User: The target is a histidine phosphatase family protein from an unclassified Paenibacillus, possibly a single domain of it.

Target sequence: MAKIGLIRHGITEWNIAGRAQGLSDIPLNGEGREQALRLAGRLSKEPWDLMISSHLCRARETAEIIAAASGIEEHLIDERICEMDCGQLEGLNEAEWLGRWGPDWRSLELGMEKAEDVSRRGKLVLEELYTRYGDKKILVVSHGALIGLTLQHLLPQVHHYLHKECFANPAHQNQ

Starting minibinder, 65 residues: MNLEFSENPDPNLIEFELRPPVSEEERREYRRRDLRIFARFVRANGGRAELSEDSLKSDPTGDLI

Modelled complex:
Amino acid sequence: MAKIGLIRHGITEWNIAGRAQGLSDIPLNGEGREQALRLAGRLSKEPWDLMISSHLCRARETAEIIAAASGIEEHLIDERICEMDCGQLEGLNEAEWLGRWGPDWRSLELGMEKAEDVSRRGKLVLEELYTRYGDKKILVVSHGALIGLTLQHLLPQVHHYLHKECFANPAHQNQ
Amino acid sequence: MNLEFSENPDPNLIEFELRPPVSEEERREYRRRDLRIFARFVRANGGRAELSEDSLKSDPTGDLI
């Protein structure tokens, strides 16, 4: 059976500033690299066969740090595990988008990717890993909204136990 | 497929095995550890995660959330 380590990328300056990152290619900051190094030290104590990451540099760099420490030579890029597209909210913090569109901004067509579409692409990747890599140990570096929405949809009874709004705030989903 | 979570100390890492599908009854009863680990990830990502009283009622350990 495949073993998955599913990792959210290290922190960026936009995480600190509370800015929606989405598809914007913001790099790790120094703290984010330290987070990746700390996790790498723990993960290097067991064998891992494959690294997979999003193409966005914050995820890719987190994966590179971990793969180097673990001796993983094969690192694949899968764009399907990139972050939720935040549309017109990208680069804005909550005060800015509330000031621009008001509290009902979620009802507007701002180009945000639908949560269903995010979870669908995350599920497709996990299903491929299940069918293709049966006995492999795989590290997957992705993003807050992608991971959360994918797992929320796959976990039985999670809708009975957790509030839906946990991943609806773009500023929160980028950490 | 079915997911089975493992404990780990990093809230930004979720470790799990990809397992064959199980019966719906089996899935319903095996969830407290998974939900706790997932709720921790949600909170670390800036979200809100609360477990229901049914979840607390069926796990007397007190380790929920």
């Amino acid at each position: 059976m495949a073993k998955i380590g599913l990792i959210r990328h290290g922190i960026t300056e936009w995480n600190i500033a509370g800015r929606a990152q989405g598809l914007s290619d913001i790099p790790l900051n120094g703290e984010g690299r330290e987070q990746a190094l700390r996790l790498a030290g723990r993960l290097s104590k067991e064998p891992w066969d494959l690294m997979i990451s999003s193409h966005l540099c914050r995820a890719r760099e987190t994966a590179e740090i971990i793969a180097a420490a673990s001796g993983i030579e094969e690192h694949l890029i899968d764009e399907r595990i990139c972050e939720m597209d935040c549309g017109q909210l990208e680069g804005l913090n909550e005060a800015e988008w509330l000031g621009r569109w008001g509290p009902d901004w979620r009802s507007l067509e701002l180009g945000m990717e639908k949560a269903e579409d995010v979870s669908r692409r995350g599920k497709l990747v996990l299903e491929e890993l299940y069918t293709r890599y049966g006995d492999k140990k795989i590290l997957v570096v992705s993003h807050g909204a992608l991971i959360g929405l994918t797992l929320q949809h796959l976990l039985p009874q999670v809708h009975h136990y957790l509030h839906k709004e946990c991943f609806a705030n773009p500023a929160h989903q980028n950490q | 497929m079915n997911l089975e979570f493992s404990e780990n100390p990093d809230p930004n890492l979720i470790e799990f095995e990809l397992r064959p599908p199980v019966s719906e009854e089996e899935r319903r009863e095996y969830r407290r550890r998974d939900l706790r680990i997932f709720a921790r990830f949600v909170r670390a990502n800036g979200g809100r995660a609360e477990l229901s009283e049914d979840s607390l009622k069926s796990d007397p350990t007190g380790d929920l959330i």

How does the binder sit?

Reply: Its second strand pairs with the target's first, with binder I14, F16 and L18 making backbone hydrogen bonds to target L6, I4 and A2. Its N-terminus lies against target L126, Y130 and L154, and its helix runs past target G144 to F167. All structures and outcomes here are computed by a prediction model, and none is measured in an assay.

User: With that design as the reference, what does mutating the binder to A39S/L51E do?

Reply: A39 grazes target L162, and L51 grazes target Y161 and L162. Predicted binding is weaker. Neither new residue keeps a steady contact, and the pose shifts, perhaps because polar groups suit this hydrophobic patch poorly.

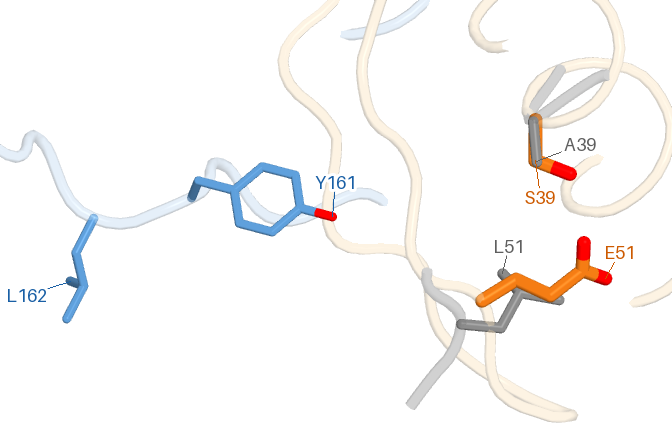
L51E and A39S near target Y161 and L162, with old side chains gray, new ones orange and target residues blue. Throughout, dashed lines are the polar contacts of just the one model drawn; the text counts only contacts that most of the models share.

User: What about P9D/N45S?

Reply: P9 rests against target R42, while N45 hydrogen-bonds to target R8 and touches G144. The candidate is less likely to bind, by the model. D9 forms a salt bridge with target R42, but the shorter S45 loses the hydrogen bond, which may outweigh that gain.

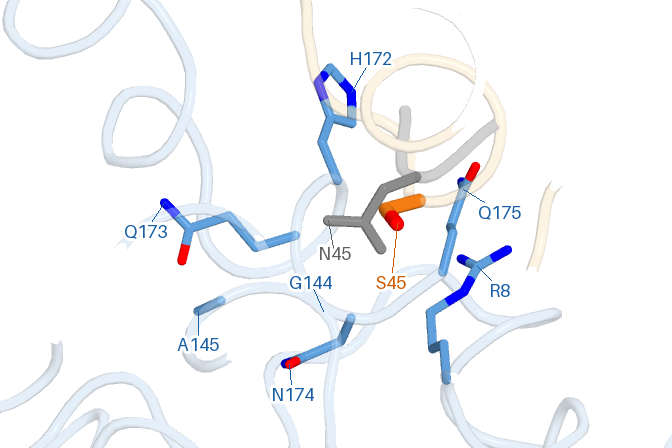
N45S with target R8 and G144.

User: And N8S/L18V?

Reply: N8 brushes target R42, and L18 nestles against target A2, I4 and Y130. This is expected to be a much weaker binder. S8 has no steady contact. V18 keeps the backbone pairing but otherwise reaches only target Y130, so valine may be too short here.

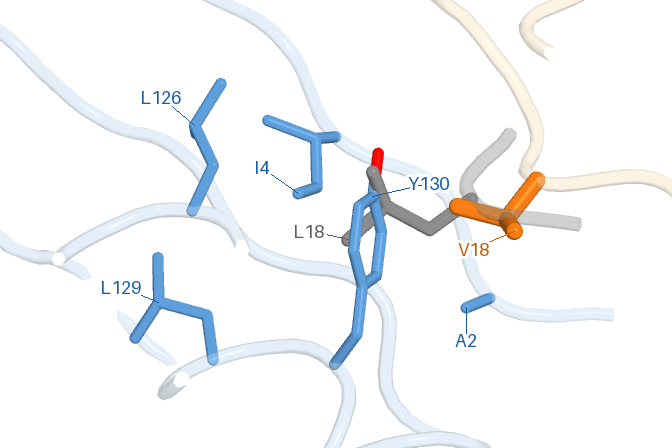
L18V among target A2, I4 and Y130.

User: How does L3Y/E50D fare?

Reply: L3 lies against target L154, and E50 skims target Y161 to H163. The pair is computed to be strongly unfavorable. Y3 still meets target L154, and D50 gains a backbone hydrogen bond with target Y161. Binder M1 loses target L126 and E127, possibly displaced by the bulkier tyrosine.

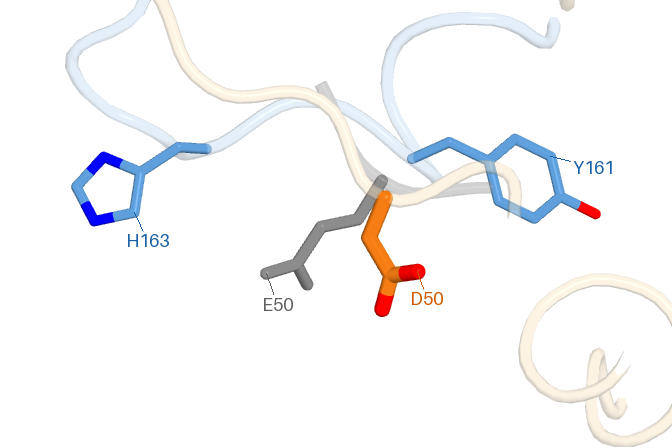
E50D beside target Y161 and H163.

User: What happens with R19W/N45Y?

Reply: R19 touches target M1, and N45 has its hydrogen bond to target R8. Predicted binding is far weaker. W19 keeps the same neighbor, and Y45 spreads across target R8, G144, F167 and Q175. Like serine, though, it lacks the hydrogen bond, a plausible shared cost.

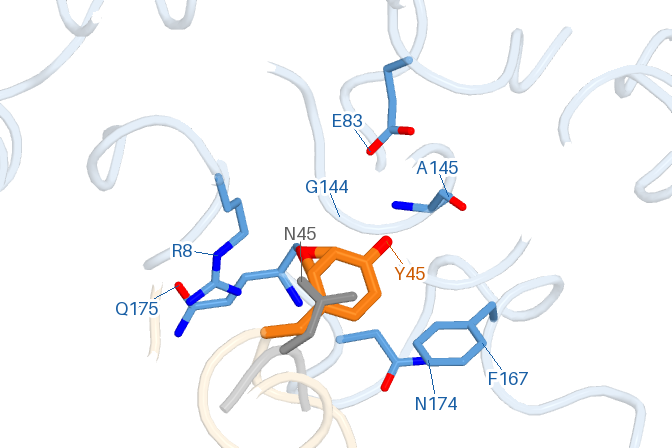
N45Y with target R8, G144, F167 and Q175.

User: And A44L/S52L?

Reply: A44 lightly touches target R8 and Q175, as S52 does target H160 and Y161. By the model, the candidate is far less likely to bind. It cannot be placed reliably, so contacts offer no explanation.

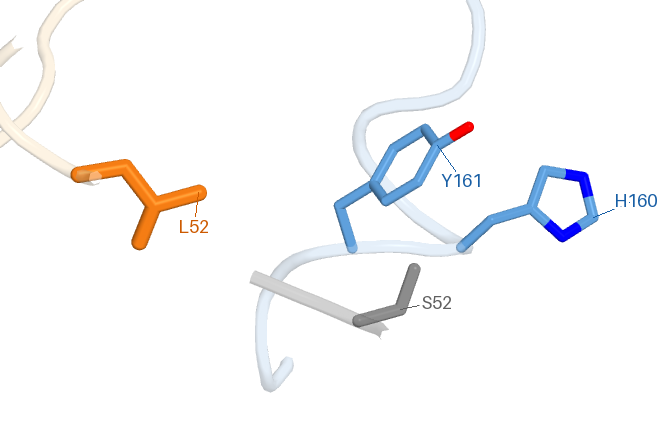
S52L near target H160 and Y161, with the variant laid onto the earlier design's pose.

User: What does D34L/F38L do?

Reply: D34 grazes target L155. F38 sits among target G148, L151, Q152, L155, V158, L162 and F167. The change is computed to be very unfavorable. The pose shifts, and L34 picks up target L151 and L155, while L38 misses target V158, L162 and F167. Leucine may fill this hollow less well than a ring.

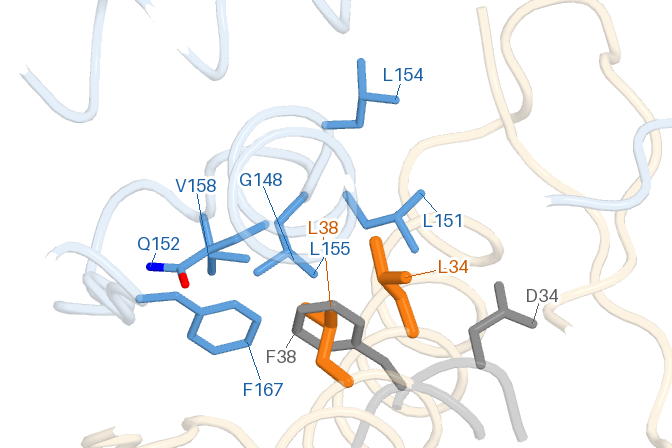
F38L and D34L by target G148, L151, Q152 and L155.

User: How about M1H/R48V?

Reply: Binder M1 lies across target L126, E127, Y130 and L154, while R48 has no steady partner. A weaker binder is expected. V48 just reaches target C166, and H1 retains only target Y130. Flexible, nonpolar methionine probably fits that surface better.

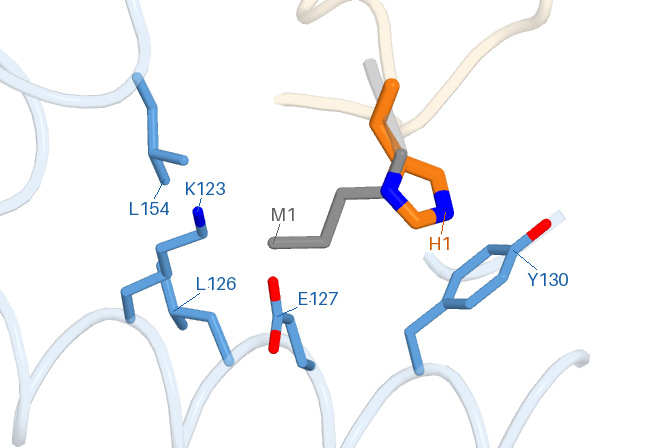
M1H with target L126, E127, Y130 and L154.

User: And R28A/V42M?

Reply: R28 leans on target Q157, and V42 on target C166 and F167. Predicted binding is weaker. A28 loses its contact, and M42 meets target G148 instead, in a shifted pose. The longer side chain may move the helix, since binder F38 also leaves target F167.

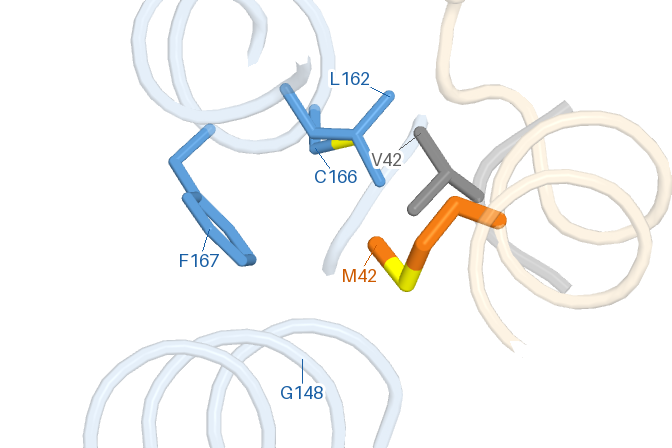
M42, from V42M, near target G148, C166 and F167.

User: What of L35D/V42S?

Reply: L35 covers target V158 and Y161, and V42 meets target C166 and F167. The model makes this candidate much less likely to bind. The pose shifts, D35 only skims target Q157 and V158, and S42 loses steady contact. Stripping hydrophobic groups from this helix face is the likely cost.

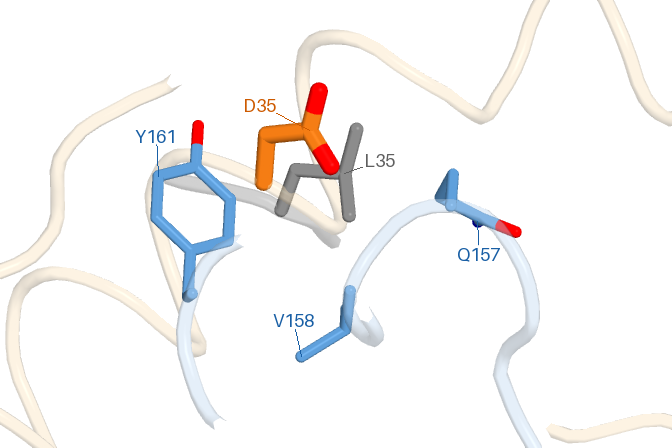
L35D near target Q157, V158 and Y161.

User: And F38Y/G47A?

Reply: F38 occupies the hollow by target L151, and G47 brushes target C166 and H172. Predicted binding is much weaker. The binder adopts a different pose, where neither new residue holds a contact. The hydroxyl may be hard to bury, or the loop may need glycine's flexibility.

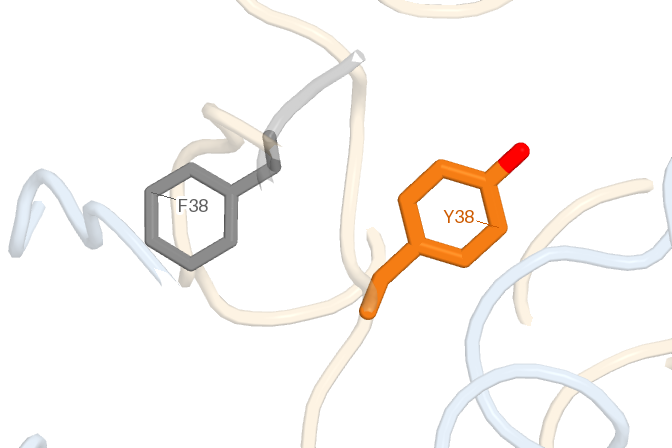
F38Y, with the old binder laid onto the new pose and no target residue close enough to draw.

User: How does E15L/A44G do?

Reply: E15 sits near the like charge of target E46, and A44 grazes target R8 and Q175. Together the mutations are computed to be unfavorable. L15 removes the repulsion and meets target W48, while G44 still grazes target R8. But the pose shifts, and binder F38 and V42 lose target F167, perhaps because glycine loosens the helix.

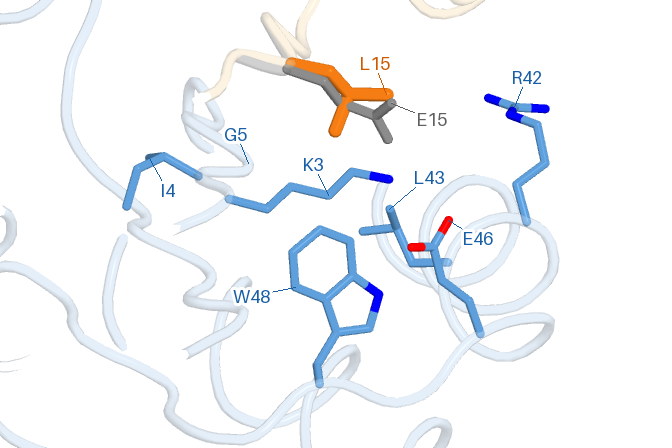
E15L near target E46 and W48.

User: What about F5H/S55E?

Reply: F5 rests on target L155, and S55 on target Y161. The expectation is a far weaker binder. The model finds no dependable placement, leaving the cause unclear, though histidine is a more polar partner for leucine.

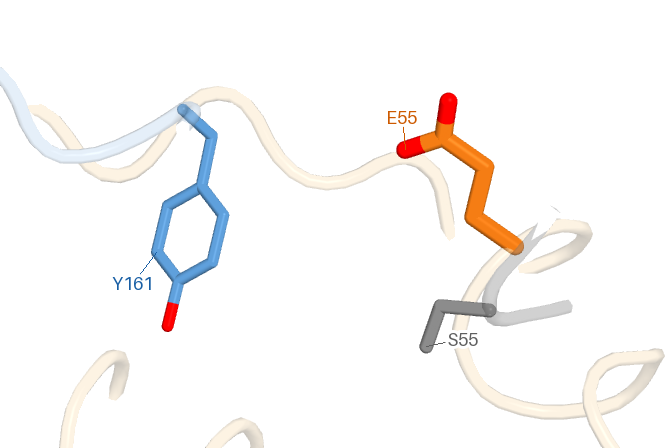
S55E beside target Y161.

User: And S23P/S58V?

Reply: Neither serine has a steady target contact. Predicted binding is much stronger, and this candidate becomes the reference. P23 stays off the interface. In a shifted pose, V58 lies against target V158 and makes backbone hydrogen bonds with target H159 and Y161, while binder L56 pairs with target Q157. Valine favors strands and plausibly supports this new pairing, though proline may contribute.

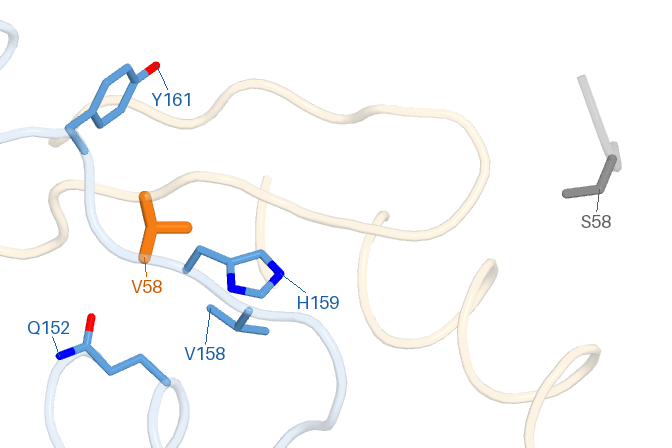
S58V with target V158, H159 and Y161, the old binder laid onto the new pose.

User: On that reference, what does N2D/D63G do?

Reply: Neither N2 nor D63 holds a steady contact. The candidate is more likely to bind, by the model, so both mutations are carried forward. D2 still has no partner, but the G63 backbone hydrogen-bonds to target R106, and binder D59 reaches target C166. Glycine may let the tail bend into place.

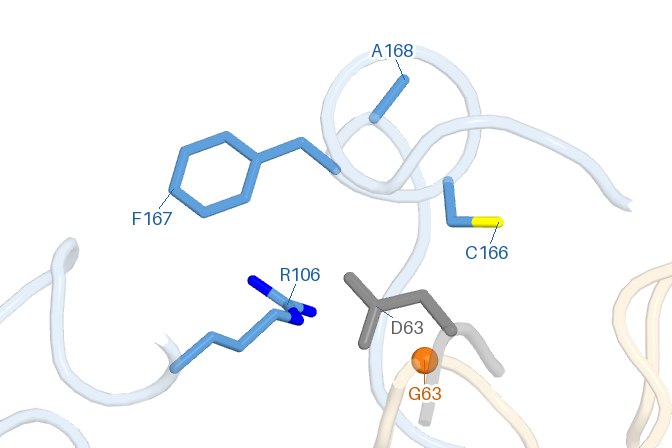
D63G near target R106 and C166.

User: And N8D/V58A?

Reply: N8 brushes target R42. V58 contacts target Q152 and V158 and hydrogen-bonds through its backbone with target H159, H160 and Y161. This is expected to be a weaker binder than the reference. D8 gains a salt bridge with target R42. A58 hydrogen-bonds with target Q152 and H159 but loses V158, H160 and Y161, consistent with valine steadying the pairing.

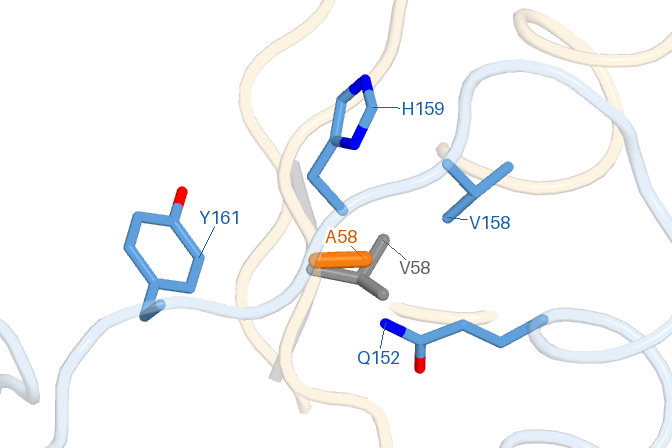
V58A with target Q152, V158, H159 and Y161.

User: Which design is best overall?

Reply: The one carrying N2D/S23P/S58V/D63G, which has a confidently modelled interface and much stronger predicted binding than the start.

Final sequence: MDLEFSENPDPNLIEFELRPPVPEEERREYRRRDLRIFARFVRANGGRAELSEDSLKVDPTGGLI

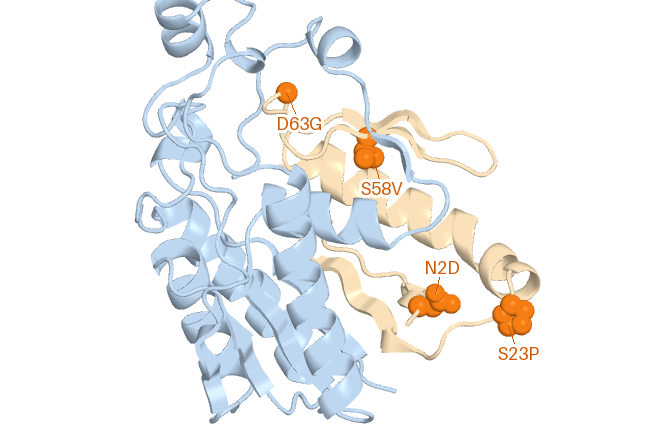
The final complex, target pale blue and binder pale orange, with side chains that differ from the start as orange spheres.

User: What does this target want from a binder?

Reply: The predictions favor backbone pairing in two places: binder I14 to L18 along target A2 to L6, and binder L56 to V58 along target Q157 to Y161. On the binder, they favor valine at 58, phenylalanine at 38 against target L151 and L155, and hydrophobic M1, L3, F5 and L18 over the patch formed by target Y130, L154 and L155. They also favor asparagine at 45 to hydrogen-bond with target R8, and a flexible tail that reaches target R106.

They disfavor shortening the hydrophobic anchors or putting polar groups on the helix's contact face, and a new salt bridge to target R42 does not offset losses elsewhere. Because the mutations come in pairs, each single-position preference remains an inference.